The target is a TfoX C-terminal domain-containing protein, possibly just one domain of it.

Target sequence: MGTLAKLVNIGPTLEKQLEQVGITTPQELETVGSHEAWLRIKAIDPSACIMRLSALEGAIRGIRWHNLGTGAKAELSAFYHANKG

Starting minibinder: SEDERTRRNIRGIVRAIAWLLRQLRKTKDPKKRRNFRKTILQAIIGILKLMIKDPSPKLAKFYRRVRRFIVRALKKLKQ

Nothing here was measured at the bench: the structures and all effects on binding are a model's predictions.

Step 1 makes two swaps in the binder's first helix, Gly12→Asp and Trp19→Asn. Gly12 only grazes the target's Glu36, while Trp19 lies against the target's Val21 and Arg40. The calculation strongly disfavors the pair and gives no reliable placement of the binder. An acid next to Glu36 may be repelled, and asparagine lacks tryptophan's broad ring, but the two effects cannot be separated here.

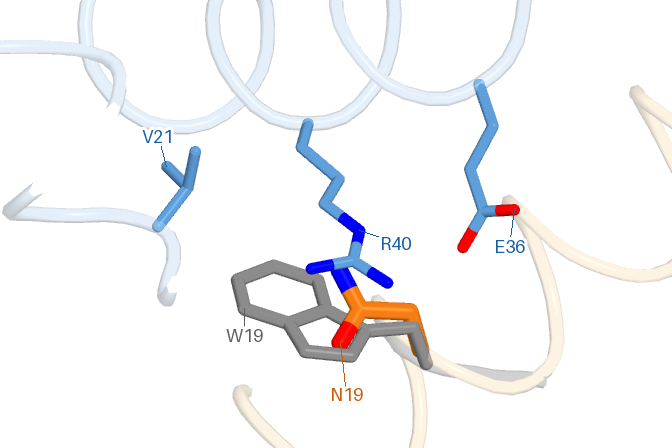
Trp19→Asn overlaid on the earlier pose, with the old side chain in gray, the new one in orange and target residues Val21, Glu36 and Arg40 in blue. Dashes in these pictures mark polar contacts in a single prediction; some don't hold up in repeat predictions, and the text doesn't count them.

Step 2, again from the starting design, is Ala16→Tyr. This first-helix alanine rests its methyl group on the target's Glu36 and Leu39. The modelled interaction gets much weaker, and no dependable complex emerges. The helix probably runs too close to the target here to leave room for a ring.

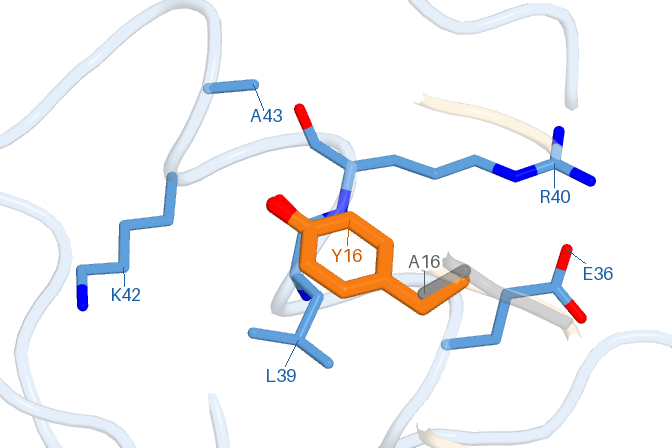
Ala16→Tyr overlaid on the earlier pose, among target residues Glu36, Leu39, Arg40 and Ala43.

Step 3 tries Ala16→Met at the same spot over the target's Glu36 and Leu39. It is heavily disfavored by the calculation, with the binder's position left uncertain. Methionine is flexible and nonpolar, so size seems a likelier problem than tyrosine's stiffness or hydroxyl.

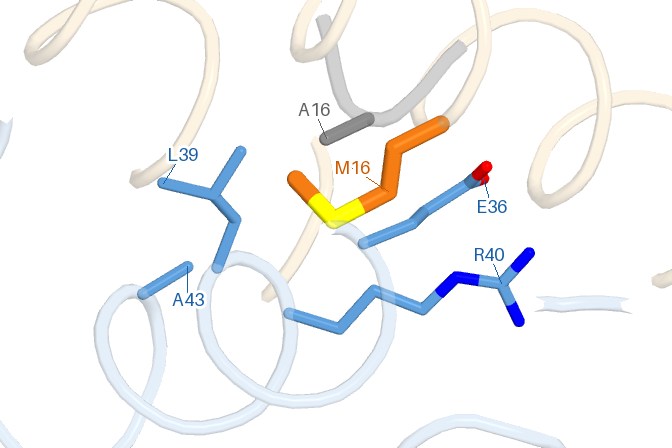
Ala16→Met beside target residues Glu36, Leu39, Arg40 and Ala43.

In step 4, Trp19→Gln replaces the ring that covers the target's Val21 and Arg40. The result is a far weaker modelled interaction, without a trustworthy pose. Tryptophan can offer a flat face to both a valine and the long side chain of an arginine, and a small polar amide presumably cannot stand in for it.

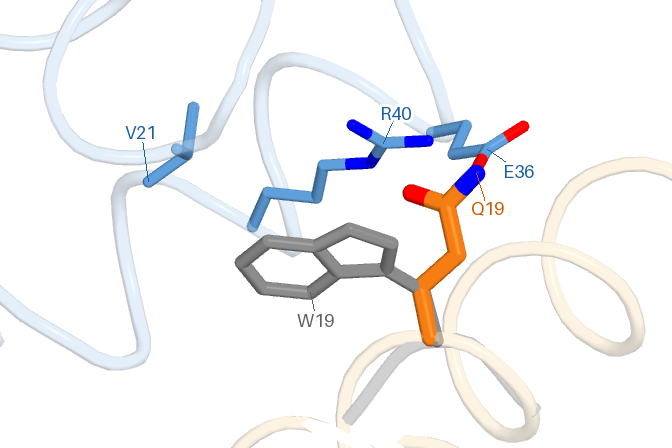
Trp19→Gln overlaid on the earlier pose, near target residues Val21, Glu36 and Arg40.

Step 5 is Ile13→Ser, at a first-helix position that presses on the target's Leu39 and Phe79. The calculation strongly favors it, and it becomes the running best. Ser13 makes only light contact with the target's Leu39, Phe79 and Asn83, while the binder's Leu20 now settles onto the target's Ala43. Giving up a hydrophobic contact is usually costly, but isoleucine may have been propping the helix away from the surface, so that a smaller residue lets it seat better.

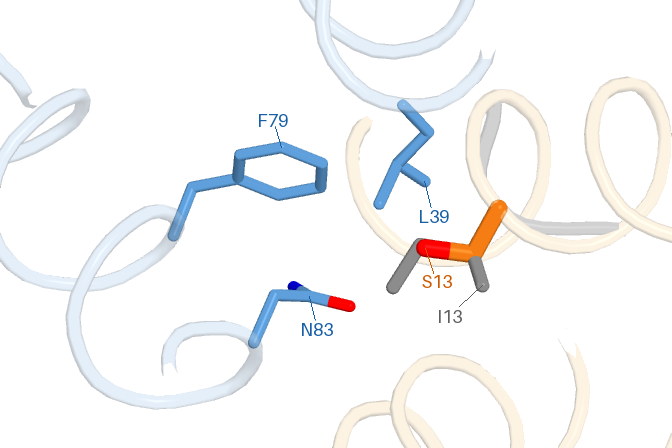
Ile13→Ser with target residues Leu39, Phe79 and Asn83.

With Ser13 carried forward, step 6 makes Trp19→Tyr, changing the ring that lies on the target's Val21 and Arg40. The modelled interaction gets weaker, so tryptophan stays. Tyr19 still meets both residues and adds a hydrogen bond to the backbone of Val21. In this design, that bond apparently does not make up for the smaller ring.

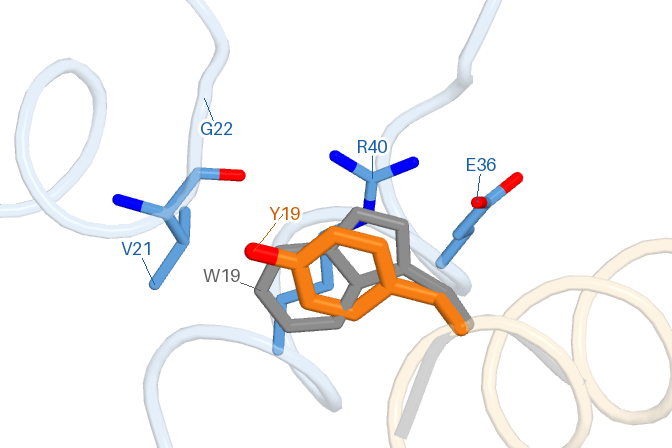
Trp19→Tyr with target residues Val21, Gly22, Glu36 and Arg40.

Step 7 combines Ala16→Tyr with Thr39→Leu. Ala16 faces the target's Glu36 and Leu39, and Thr39, in the binder's second helix, touches the target's Ala43. This combination is strongly disfavored by the calculation, which cannot place the binder with confidence. Tyrosine alone had the same effect in step 2, so crowding at position 16 would be explanation enough, and little can be learned about the leucine.

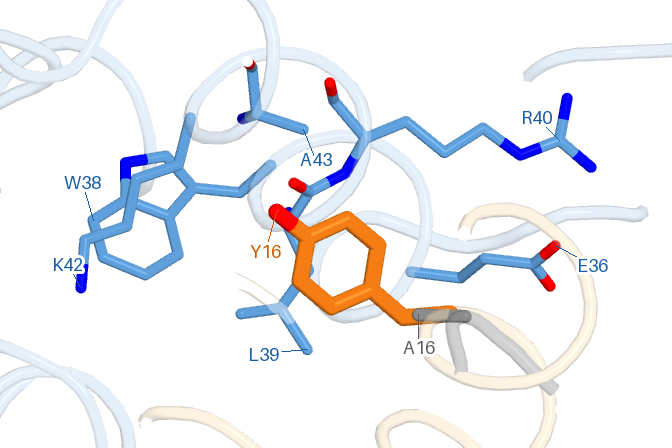
Ala16→Tyr overlaid on the earlier pose, with target residues including Glu36, Trp38, Leu39 and Ala43.

Step 8 lengthens a second-helix side chain by one methylene with Asn35→Gln. The asparagine just brushes the target's Ala43 and Pro46. The modelled interaction gets stronger, and Gln35 joins Ser13 in the running best. Glutamine lies more fully against Ala43, probably because of its extra reach. Elsewhere, the binder's Arg8 now leans on the target's Glu75, and binder residues Asn9 and Arg15 hydrogen-bond to the target's backbone at Glu75 and Thr31, respectively. The binder's Phe36 loses contact with the target's Ile44.

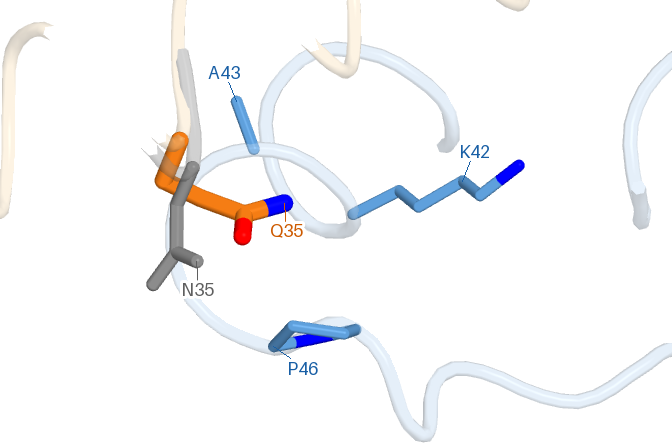
Asn35→Gln with target residues Lys42, Ala43 and Pro46.

Step 9 pairs Ala16→Phe, over the target's Glu36 and Leu39, with Phe36→Leu, where the second helix meets the target's Ala43. The calculation disfavors the pair by a wide margin and finds no convincing pose. The leucine's share is unknown, but the result fits the other large residues tried at position 16, which all seem to lack room.

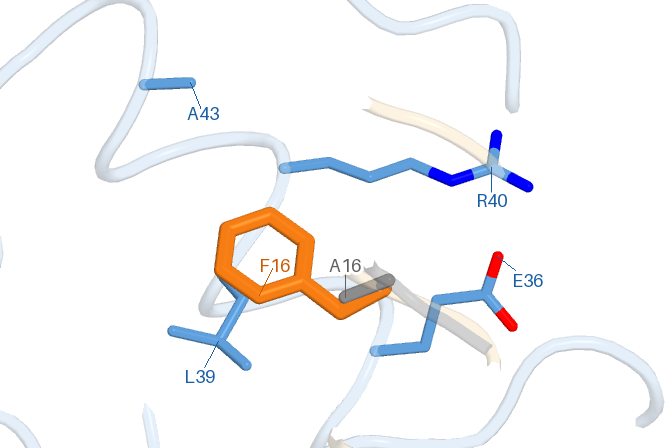
Ala16→Phe overlaid on the earlier pose, among target residues Glu36, Leu39, Arg40 and Ala43.

Step 10 makes Arg8→Phe and Trp19→Glu. In the first helix, Arg8 forms a salt bridge with the target's Glu75 and also sits near the like charge of the target's Arg61. Trp19 covers the target's Val21 and Arg40. The modelled interaction becomes far weaker, and the complex is too uncertain for contacts to be read. Losing the salt bridge, the tryptophan ring or both could be responsible.

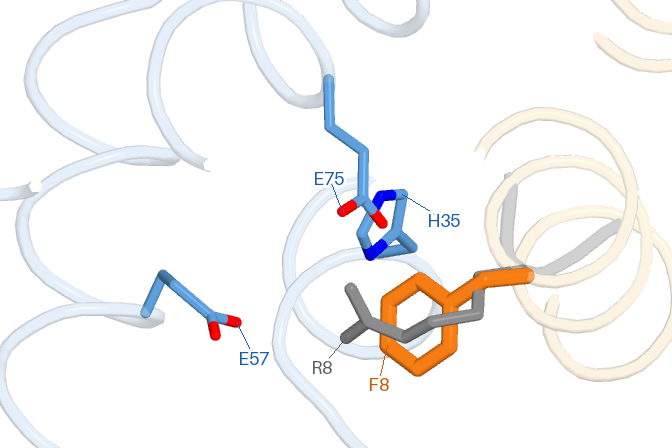
Arg8→Phe overlaid on the earlier pose, near target residues His35, Glu57 and Glu75.

Step 11 brings together Arg8→Thr and Ser13→Glu. Arg8 is paired with the target's Glu75, and Ser13 skims the target's Leu39, Phe79 and Asn83. The variant is strongly disfavored by the calculation. The binder moves to a different pose, in which Thr8 touches the target's Arg61 and Glu13 forms a salt bridge with it. A longer, charged residue may be unable to sit by Leu39 and Phe79, though neither swap is tested alone. A new salt bridge means little if the rest of the interface has shifted.

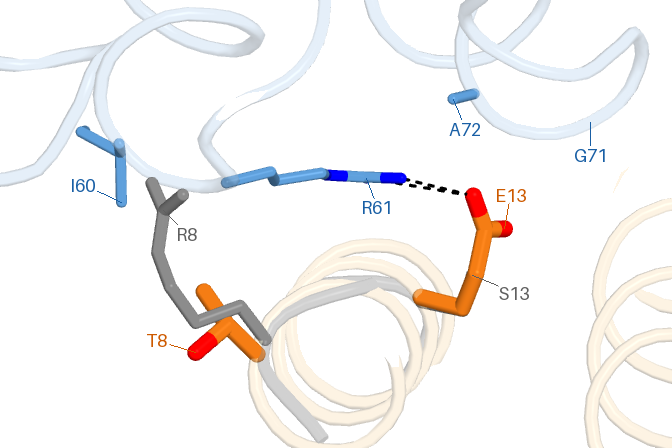
Arg8→Thr and Ser13→Glu, with the old binder overlaid on the new pose beside target residues Ile60, Arg61, Gly71 and Ala72.

Step 12 is Gly46→Arg in the second helix, where the glycine is in faint contact with the target's Ala82 and Asn83. The modelled interaction weakens sharply, leaving no reliable pose. Faint contact need not mean spare room: the target's helix may pass too close to admit an arginine.

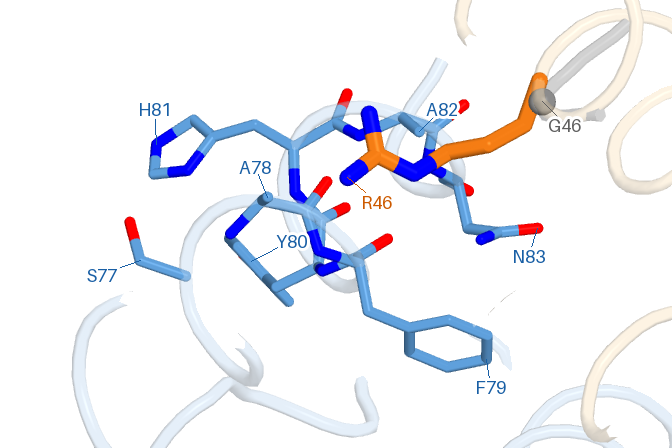
Gly46→Arg overlaid on the earlier pose, along the target's stretch from Ser77 to Asn83.

Step 13 makes Asn9→Trp and Leu20→Ile, both in the first helix. Asn9 touches the target's His35 and Phe79 and hydrogen-bonds to His35 and the backbone of Glu75, while Leu20 rests on the target's Ala43. The calculation favors the pair, and both swaps enter the running best.

Trp9 spreads across the target's Ala78, Phe79 and Ala82, and Ile20 keeps the contact with Ala43. The binder's Gln35 gains a hydrogen bond to the target's backbone at Lys42 and a contact with its Pro46. Meanwhile the binder's Arg8 lets go of the target's Glu75, and its Arg15 loses the bond to the target's Thr31. Covering a nonpolar patch with a large ring plausibly outweighs the lost polar contacts, although the credit cannot be assigned to either swap alone.

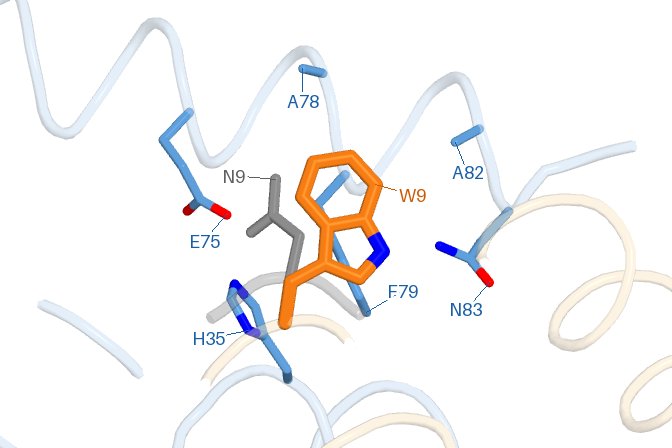
Asn9→Trp with target residues including His35, Glu75, Ala78, Phe79 and Ala82.

Step 14 tries Arg15→His at a first-helix position that lies against the target's Glu36 and forms a salt bridge with it. The modelled interaction is about unchanged, and the running best keeps arginine. His15 still touches Glu36 without the salt bridge, suggesting that the charge pairing adds little, perhaps because water competes for it.

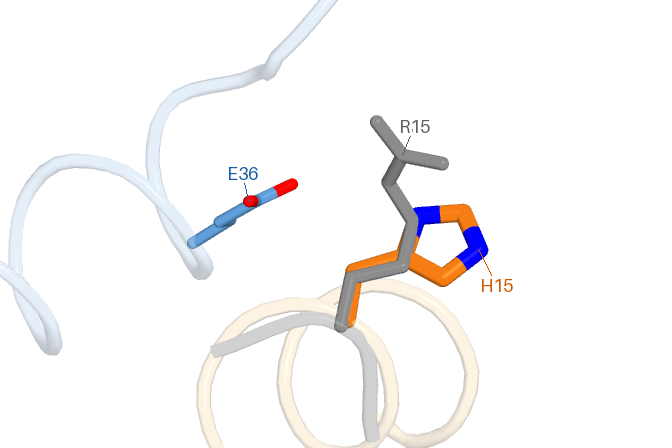
Arg15→His beside the target's Glu36.

Step 15 combines Arg8→Val and Phe36→Tyr. By now Arg8 only grazes the target's His35, while Phe36 sits on the target's Ala43. The calculation has no real preference, so neither swap is kept. Val8 and Tyr36 make much the same contacts as the residues they replace. Position 8 seems peripheral in this design, and the added hydroxyl at position 36 appears to be tolerated.

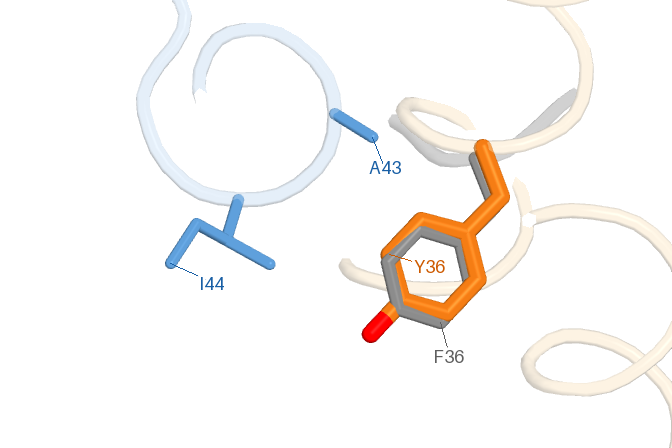
Phe36→Tyr with target residues Ala43 and Ile44.

In step 16, Trp19→Asp puts a short acid in place of the ring on the target's Val21 and Arg40. This is disfavored by the calculation. Asp19 touches Arg40 and forms a salt bridge with it, and the binder's Phe36 picks up the target's Ile44, but the contact with Val21 is gone. The charge pair seems an incomplete substitute for broad nonpolar coverage.

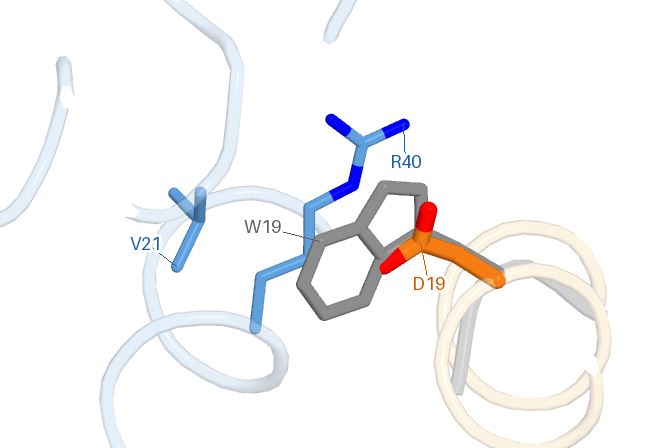
Trp19→Asp with target residues Val21 and Arg40.

Step 17 is Gln35→Arg. The glutamine lies on the target's Ala43 and Pro46 and hydrogen-bonds to the backbone of its Lys42. The modelled interaction holds roughly level, and glutamine stays. Arg35 covers the same residues and bonds to the backbone of Ala43 instead, so either long side chain with a hydrogen-bond donor at its tip appears to serve.

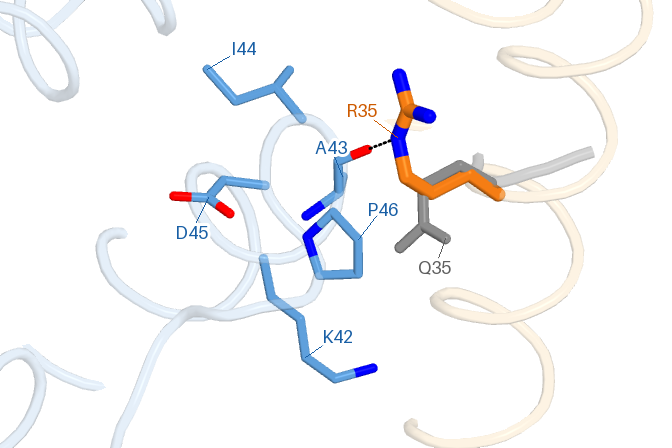
Gln35→Arg along the target's stretch from Lys42 to Pro46.

Step 18 returns to Trp19→Tyr on the current running best, where tryptophan still covers the target's Val21 and Arg40. The calculation rates the two about equally, and tryptophan is retained. As in step 6, tyrosine keeps both contacts and hydrogen-bonds to the backbone of Val21. Here the binder's Phe36 also gains the target's Ile44. The cost of this swap seems to depend on the rest of the binder, since tyrosine's own contacts do not explain the difference.

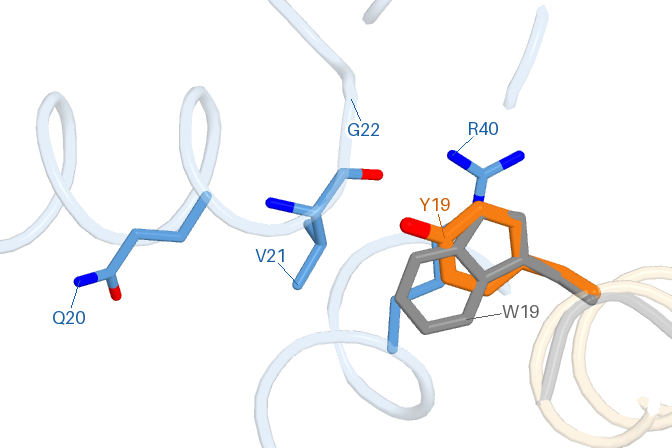
Trp19→Tyr with target residues Gln20, Val21, Gly22 and Arg40.

Step 19 makes Arg15→Asn, replacing the side chain that pairs with the target's Glu36. Little changes in the modelled interaction, and the running best stands. Asn15 stays against Glu36 with no salt bridge, and the binder's Phe36 reaches the target's Ile44. As with histidine, a positive charge here looks dispensable.

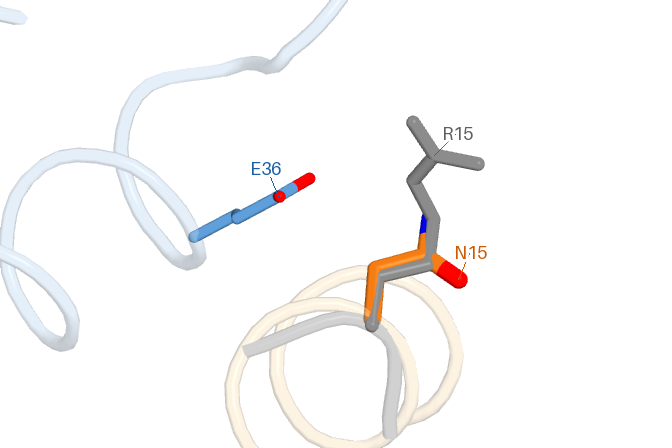
Arg15→Asn beside the target's Glu36.

The best design overall is the one from step 13, which carries Asn9→Trp, Ile13→Ser, Leu20→Ile and Asn35→Gln. The calculation strongly favors it over the starting design and predicts its interface with confidence.

Final sequence: SEDERTRRWIRGSVRAIAWILRQLRKTKDPKKRRQFRKTILQAIIGILKLMIKDPSPKLAKFYRRVRRFIVRALKKLKQ

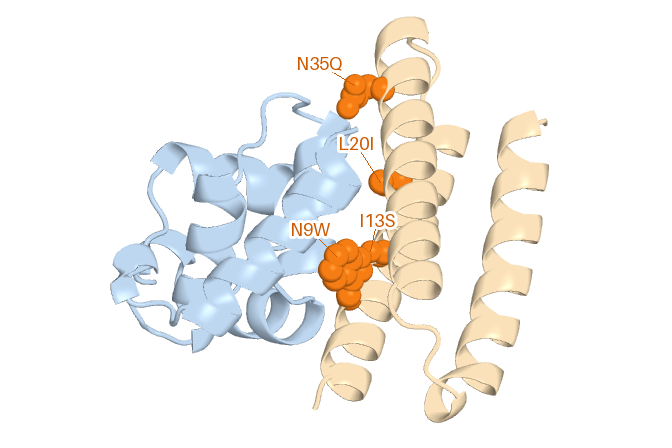
The whole final complex, with the target in pale blue, the binder in pale orange and the side chains that differ from the start as orange spheres.

Against this target, the predictions favor a first helix with small residues in the middle of its binding face and large rings on either side. Binder position 16 does best as alanine against the target's Glu36 and Leu39, and position 13 does much better as serine than as isoleucine. Position 19 wants an aromatic ring over the target's Val21 and Arg40, with tryptophan the more dependable choice and tyrosine matching it only in the final design. Tryptophan at position 9, on the target's Ala78, Phe79 and Ala82, is favored in combination with isoleucine at position 20.

The binder's Ile20, Gln35, Phe36 and Thr39 gather around the target's Ala43, and its Gln42 hydrogen-bonds to the target's Lys42 and touches Gly85. At position 35 the predictions favor a long side chain that can also bond to the target's backbone, either glutamine or arginine. Salt bridges appear to matter less than fit: position 15 accepts histidine or asparagine, and position 8 needs no charge in the final design.

The predictions argue against bulk at position 16, arginine in place of Gly46, and amides or acids in place of the ring at position 19. Aspartate at position 12 and glutamate at position 13 are also suspect, though each was tried only alongside another swap.